Nanobody substitutions against Sphingomonas RelE

The target was RelE, an addiction module toxin from Sphingomonas. Its site combined an arginine-rich strand surface, a glycine-containing loop and part of a helix. Whether a substitution strengthened, weakened or maintained binding was computed rather than measured, as were all the structures.

Target sequence: MSRIDWTVPALEDLRAIDRWLHKNATPDVAVSIITRIRARARFLEDFPHGGRPHRDGLRILRVIGTSYLIRYRIVADAVQVLRVHHEREDWFVEP

Starting nanobody: EVQLVESGGGLVQAGGSLRLSCVASGIGANVDDMAWYRQPPGNERDWVATIADDETEYADSVKGRFTVSRDNAKNTLYLQMNSLEPEDTATYYCWDYDKEIWGQGTLVTVSS

Co-folded model of the target and the binder:
């Protein structure tokens, strides 16, 4: 079972998503989406290789039922959550 | 709906070899981005190997002994297991990264 380490950028991503959803949807939707993202990250405790491999040792895990992705890597016995972003933003990130 | 069905498991002596298959079927089925996992008796499901983006990746415990491959024309994922050890005894599952589904599993028993 792997420890889940949230990087500062990943936590900032969660806060940005939460703010956006409160402004552009409802508080109930915001809570639901943030809860799903956190629960999906906990899935990696038992299944650190559950996200598909991506370039540069990174991995991508889809948050089921949402349009969000978790970008992470495995470091020793920990999963480092690096970013959380909308699936359409993924193609704008250059290596 | 997509289904994954593993086969090829069985009883084998230590030092032996087996080849597992995982067939993906149903509308939209493919074996583009897949993994093998295994669950030893009484233990958690452990990652074994991945094939995705034309790259392969292996757990340290199986490197050099196991080879993952696929045949896209047959929608089939393979795991070639050589130099089997009793510690390789487990139920082996295939996993589809895109659809996030498991197969039913196939039992491999390696006798000493």
């Amino acid at each position: 079972m792997s420890r889940i380490d949230w990087t500062v950028p990943a936590l900032e991503d969660l806060r940005a998503i939460d703010r956006w959803l409160h402004k552009n949807a409802t508080p109930d939707v915001a809570v639901s989406i943030i809860t799903r993202i956190r629960a999906r990250a906990r899935f990696l405790e038992d299944f650190p290789h559950g996200g598909r491999p991506h370039r540069d040792g990174l991995r991508i895990l889809r948050v089921i039922g949402t349009s969000y992705l978790i970008r992470y890597r495995i470091v020793a016995d920990a999963v480092q959550v690096l970013r959380v972003h909308h699936e359409r933003e993924d193609w704008f990130v250059e290596p | 709906e997509v289904q994954l069905v593993e086969s090829g498991g069985g009883l084998v002596q230590a030092g032996g070899s087996l080849r597992l298959s995982c067939v993906a079927s149903g509308i939209g089925a493919n074996v583009d981005d897949m993994a093998w996992y295994r669950q030893p008796p009484g233990n958690e499901r452990d990652w074994v190997a991945t094939i995705a983006d034309d790259e392969t990746e292996y757990a340290d415990s199986v490197k050099g002994r196991f080879t993952v491959s696929r045949d896209n024309a047959k929608n089939t994922l393979y795991l070639q297991m050589n130099s089997l050890e009793p510690e390789d005894t487990a139920t082996y599952y295939c996993w589809d990264y895109d659809k996030e589904i498991w197969g039913q599993g196939t039992l491999v028993t390696v006798s000493s």

Numbering is sequential along each chain, not by an antibody scheme. In the starting model, binder D33 (CDR1), D53 and E57 (CDR2) and E100 (CDR3) formed salt bridges with target arginines. Binder framework residues Y37, W47 and W102 met target F47 and H49, while binder Y97 (CDR3) lay along target H49 to P53. Each mutant was made from and compared with the current lead, initially this design. All substitutions were in the binder.

The predicted consequence of D33->K + A52->P + D53->A was preserved binding. Both aspartates lost their salt bridges to target R52, and K33 put a like charge beside it, while P52 in CDR2 kept alanine's contact with target P53. New hydrogen bonds from binder Y37, W95 and E100 to the target backbone may have compensated. The lead was unchanged.

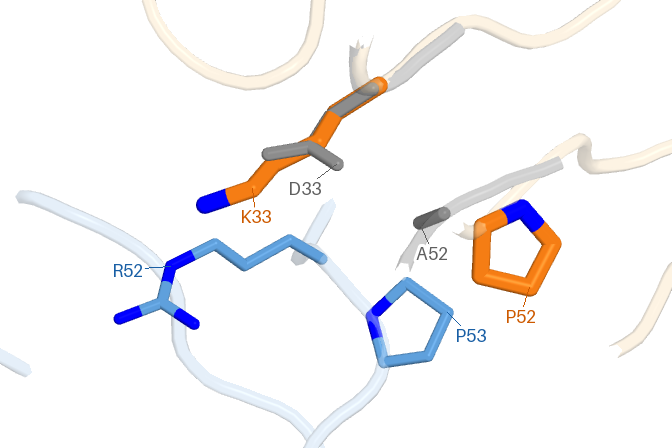
D33->K and A52->P near target R52 and P53, with old side chains gray, new ones orange and target residues blue. The close-ups each come from a single predicted structure, whose polar contacts are dashed; the discussion ignores those that don't recur across predictions.

The complex with D33->L + A52->G + Y97->I was predicted to be looser than with the current lead, and could not be modelled reliably. Isoleucine lacks the flat ring that lay along target G50 to P53, a plausible cost, though the other substitutions also removed contacting side chains.

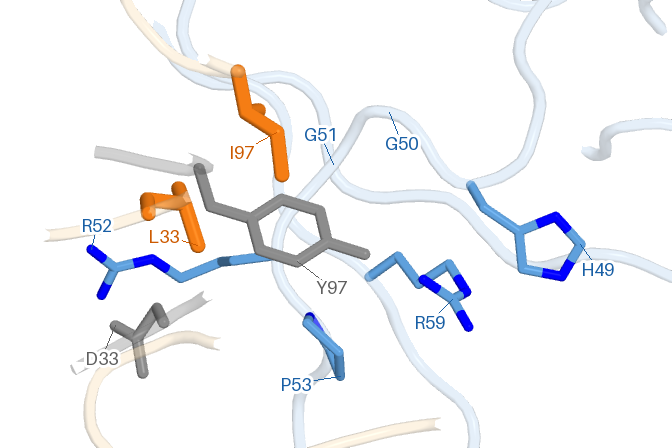
Y97->I and D33->L with target H49 to P53 and R59.

Due to D33->Q + E57->Q + D98->Q, the predicted interaction was undermined. The neutral amides could not reproduce the salt bridges from binder D33 to target R52 and from E57 to target R59. No dependable pose emerged to show which loss mattered.

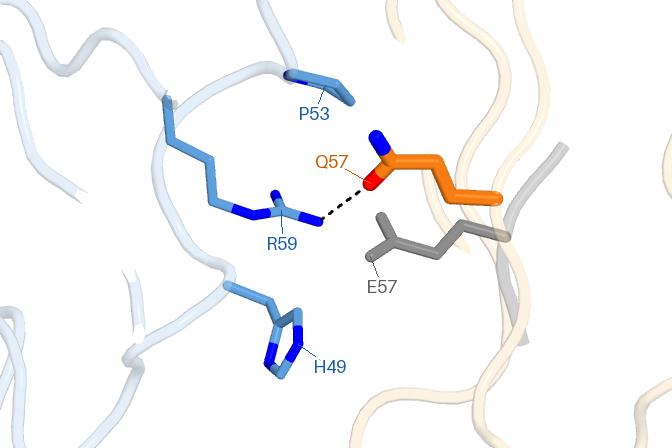
E57->Q with target H49, P53 and R59.

T50->I + E57->S + D98->W seemed to hurt predicted binding. Binder T50 (CDR2) had rested against target P53, and the backbone of D98 (CDR3) had hydrogen-bonded to target R62. The mutant's placement was uncertain, but serine lacked the charge to pair with target R59.

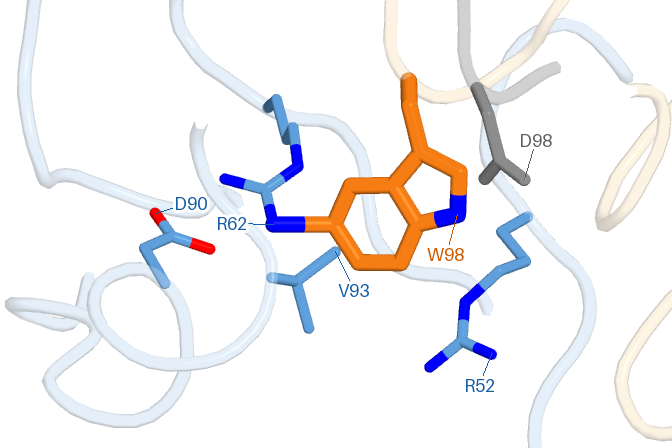
D98->W with target R52, R62, D90 and V93.

The binder bearing D33->L + D98->S + E100->M was expected to stick less well than the current lead, and its docking was unresolved. Binder E100 had paired with target R40 and touched I64. Removing three acids from a binder facing so many arginines may have been too much.

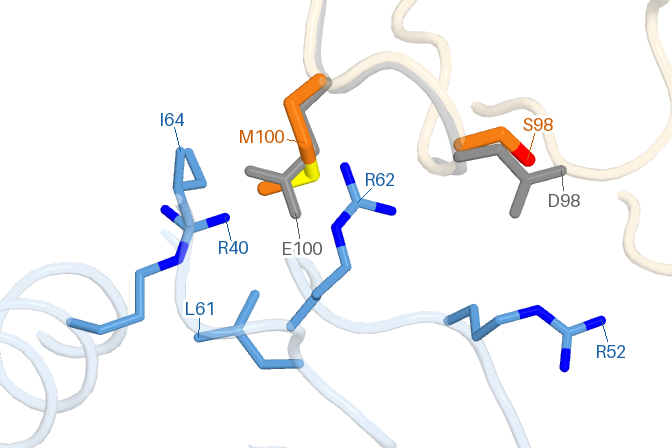
E100->M and D98->S, overlaid on the earlier design's pose, with target R40, R52, R62 and I64.

When E57->I + W95->H + E100->W was introduced, predicted binding weakened. Hydrophobic residues replaced the partners of target R59 and R40, and CDR3 residue W95, which had grazed target G50, became smaller. With no trustworthy model, the effects could not be separated.

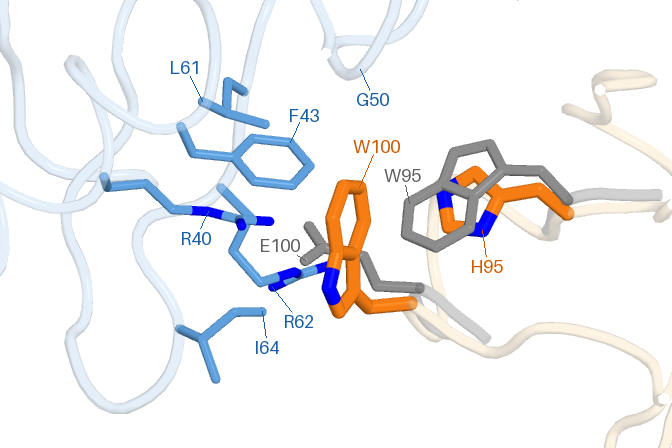
E100->W and W95->H with target R40, F43, G50, R62 and I64.

The computed consequence of D98->G was preserved binding, and the lead stayed. Binder D98 had bonded to target R62 through its backbone, which glycine could in principle also do. The mutant's pose was uncertain, however, so this remained an inference.

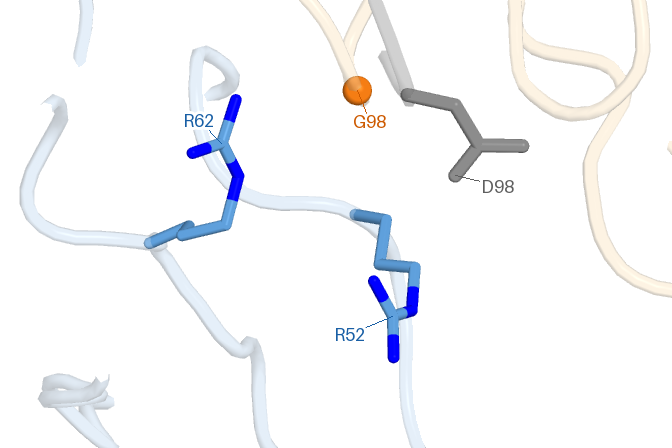
D98->G with target R52 and R62.

The complex with A52->F + E57->F + D98->G was likely looser than with the current lead, according to a prediction that gave no clear pose. Since D98->G alone had been neutral, suspicion fell on the phenylalanines, through crowding near target P53 or the lost pairing with target R59.

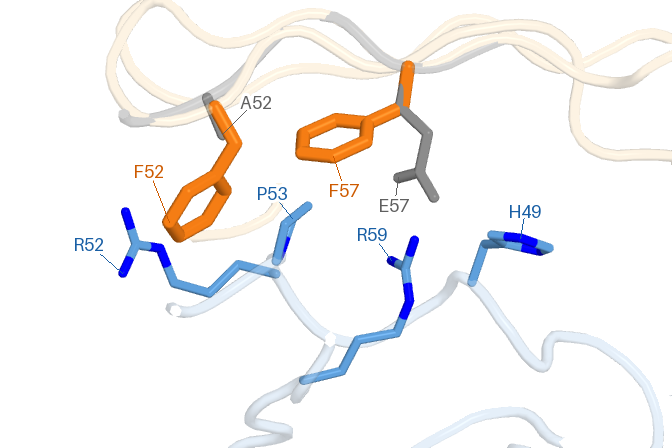
A52->F and E57->F, overlaid on the earlier design's pose, with target H49, R52, P53 and R59.

With E57->Y + D98->Y + E100->D, the modelled interaction was undermined. Position 57 again lost its charge, and aspartate at 100 kept the charge but had less reach toward target R40. The binding geometry was too uncertain to test either explanation.

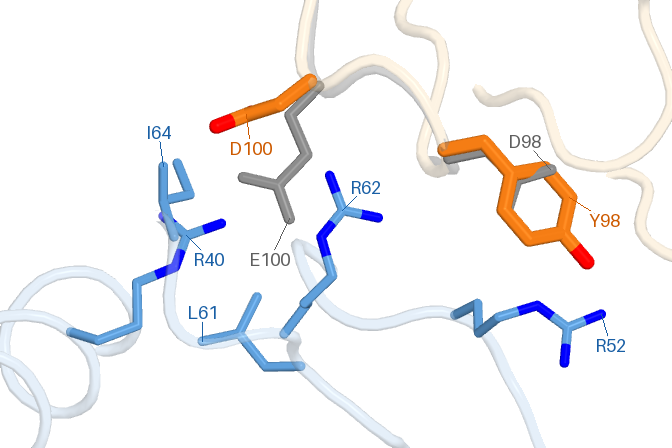
E100->D and D98->Y, overlaid on the earlier design's pose, with target R40, R52, R62 and I64.

Y97->W + D98->I + E100->T appeared to hurt predicted binding, leaving no credible pose. The larger ring may have fitted poorly against target G50 and G51, and threonine could not form a salt bridge with target R40.

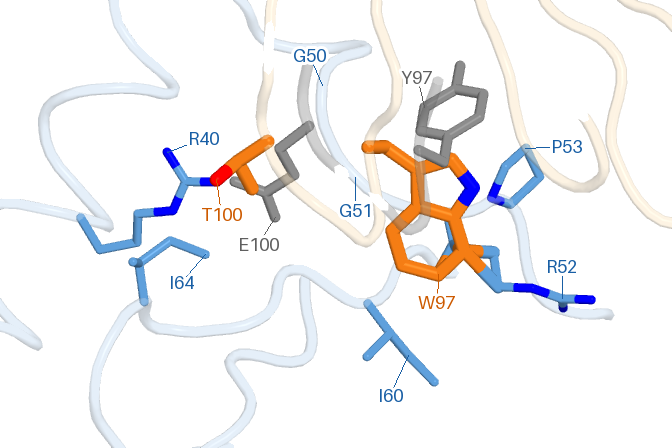
Y97->W and E100->T with target R40, G50 to P53 and I64.

The binder bearing E57->G was predicted to stick less well than the current lead. Although its pose was unreliable, this mutant isolated the position. Every replacement of binder E57 had accompanied a decline, suggesting that its salt bridge to target R59 mattered.

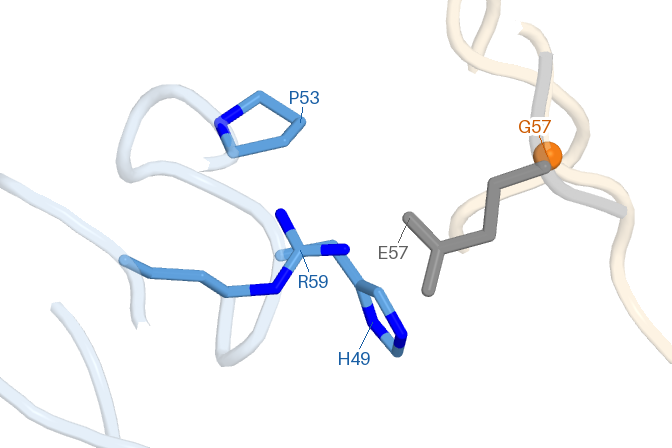
E57->G with target H49, P53 and R59.

When D53->E was introduced, predicted binding was essentially unchanged, so the lead stayed. Glutamate retained the salt bridge to target R52, whose flexible side chain apparently accommodated either acid.

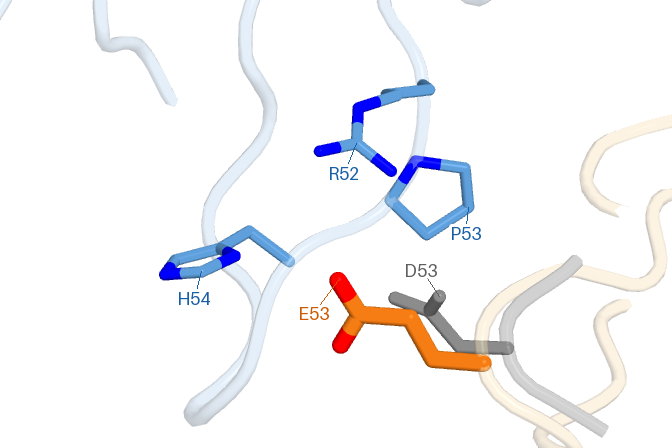
D53->E with target R52, P53 and H54.

The predicted consequence of E55->I was greatly strengthened binding. This CDR2 glutamate had made no lasting target contact, whereas isoleucine nestled against target P53 and H54, and binder E57 now also touched P53. Covering these rings with a hydrophobic side chain apparently outweighed losing binder D33's salt bridge to target R52 and Y97's contact with P53. This mutant became the current lead.

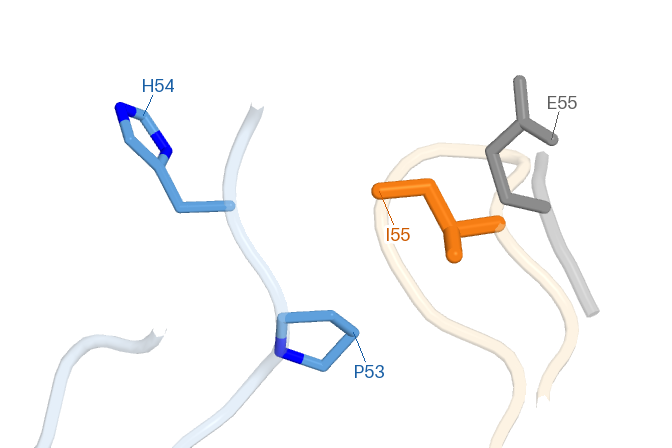
E55->I with target P53 and H54.

The modelled complex with D33->S was likely no different in strength from that of the current lead, which was kept. Binder D33 now only brushed target R52, and serine did the same, so there was little to lose.

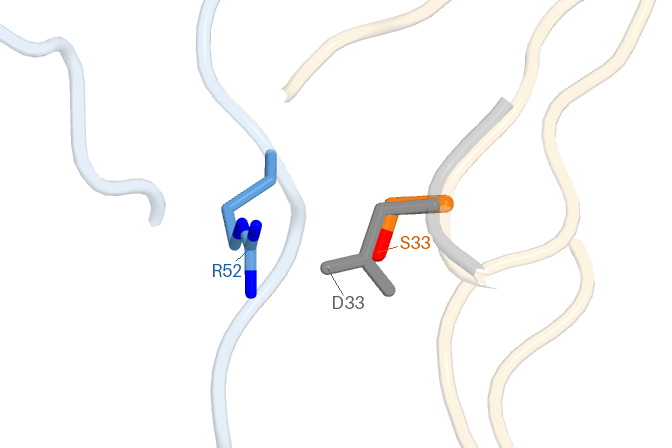
D33->S with target R52.

After D98->Y, the predicted interaction was undisturbed. In the current lead, binder D98 formed a salt bridge with target R62. Tyrosine instead leaned against that arginine and hydrogen-bonded to it through the backbone, while binder D33 regained its bridge to target R52. The exchange seemed even and was not carried forward.

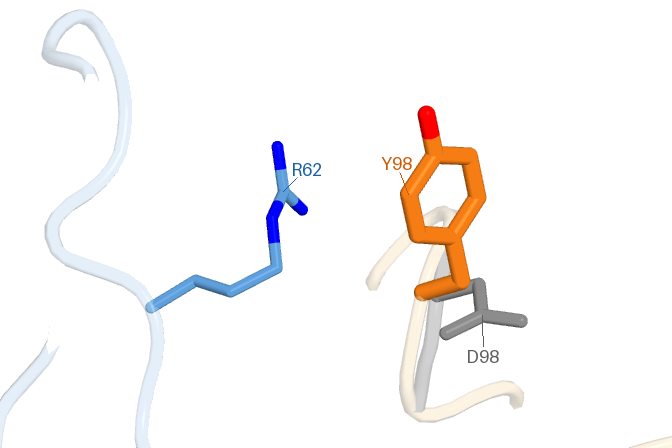
D98->Y with target R62.

A52->G + I55->P + Y97->F seemed to hurt predicted binding severely, and no convincing pose was found. Binder A52 and I55 had both contacted target P53, and glycine and proline could have altered the shape of CDR2. Phenylalanine also lacked the hydroxyl available to bond with the backbone of target H49.

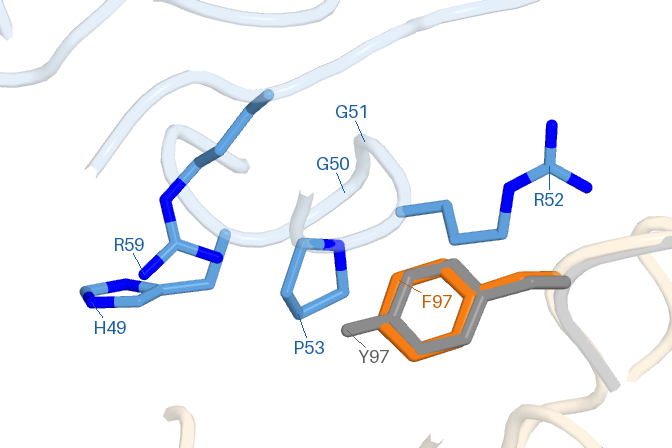
Y97->F with target H49 to P53 and R59.

The binder bearing D33->N + D53->V + Y97->D was expected to stick far less well than the current lead. Valine gave up the salt bridge to target R52, and a small, charged residue replaced the ring lying over target G50 to R52. Ring loss was a plausible cause, but the mutant could not be placed reliably.

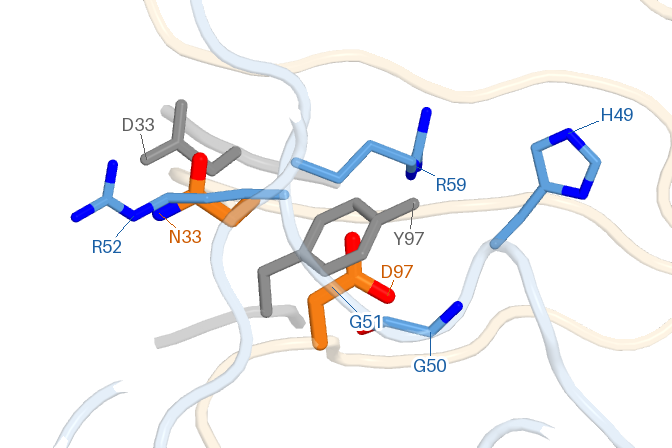
Y97->D and D33->N with target H49 to R52 and R59.

When Y97->F was introduced alone, predicted binding was essentially unchanged, and the lead stayed. Phenylalanine lost the hydrogen bond to the backbone of target H49 but still covered G50, G51 and R52. The hydroxyl therefore seemed dispensable, pointing to the CDR2 substitutions in the earlier decline with A52->G + I55->P + Y97->F.

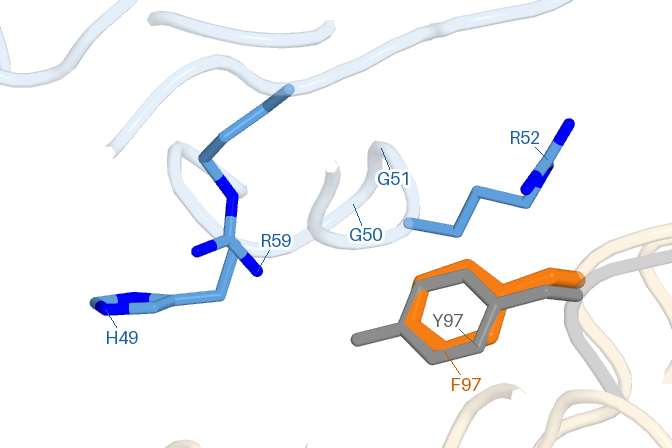
Y97->F with target H49 to R52 and R59.

The predicted consequence of D33->S + K99->R + E100->Q was much stronger binding. Binder Q100 traded the salt bridge to target R40 for a hydrogen bond, added another to the backbone of target R62 and kept touching I64. An amide can both donate and accept hydrogen bonds, which may suit this spot. Binder R99 (CDR3) lightly touched target R62 and I64, where lysine had made no stable contact, and S33 still only grazed target R52.

Elsewhere, binder framework residue R45 met target F47, and binder W95 settled against target F43 and bonded to the G50 backbone. As D33->S alone had been neutral, the gain probably came from the CDR3 substitutions, which were not tested separately. This mutant became the lead.

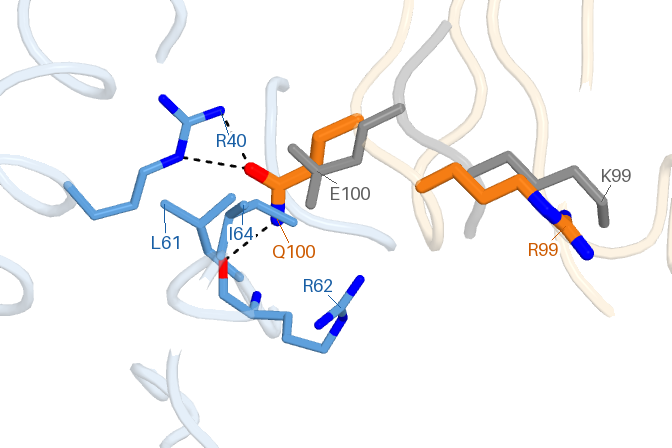
E100->Q and K99->R with target R40, L61, R62 and I64.

The best design overall carried D33->S + E55->I + K99->R + E100->Q. Its predicted binding far exceeded that of the start, and its interface was modelled with confidence.

Final sequence: EVQLVESGGGLVQAGGSLRLSCVASGIGANVDSMAWYRQPPGNERDWVATIADDITEYADSVKGRFTVSRDNAKNTLYLQMNSLEPEDTATYYCWDYDRQIWGQGTLVTVSS

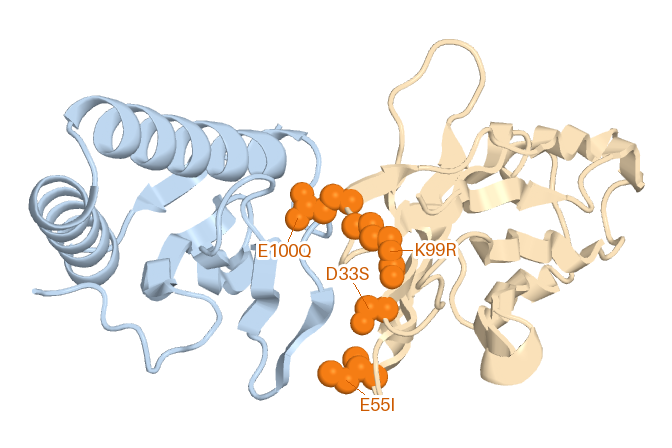
The final complex, with the target pale blue, the binder pale orange and side chains that differ from the start as orange spheres.

For this target, the predictions favored a hydrophobic side chain at binder position 55 against target P53 and H54, glutamate at 57 opposite target R59, and tyrosine or phenylalanine at 97 over target G50 to R52. They also favored glutamine at 100, bonding to target R40 and R62, in combination with arginine at 99. Binder Y37, R45, W47, W95 and W102 supported the interface around target F43, F47 and H49, and T50 and A52 flanked target P53, though none was varied alone. Positions 33 and 98 tolerated uncharged residues, so not every nearby arginine needed an acid. The predictions argued against removing E57 and, less directly, against non-aromatic residues or tryptophan at 97 and against reshaping CDR2 around I55 with glycine and proline.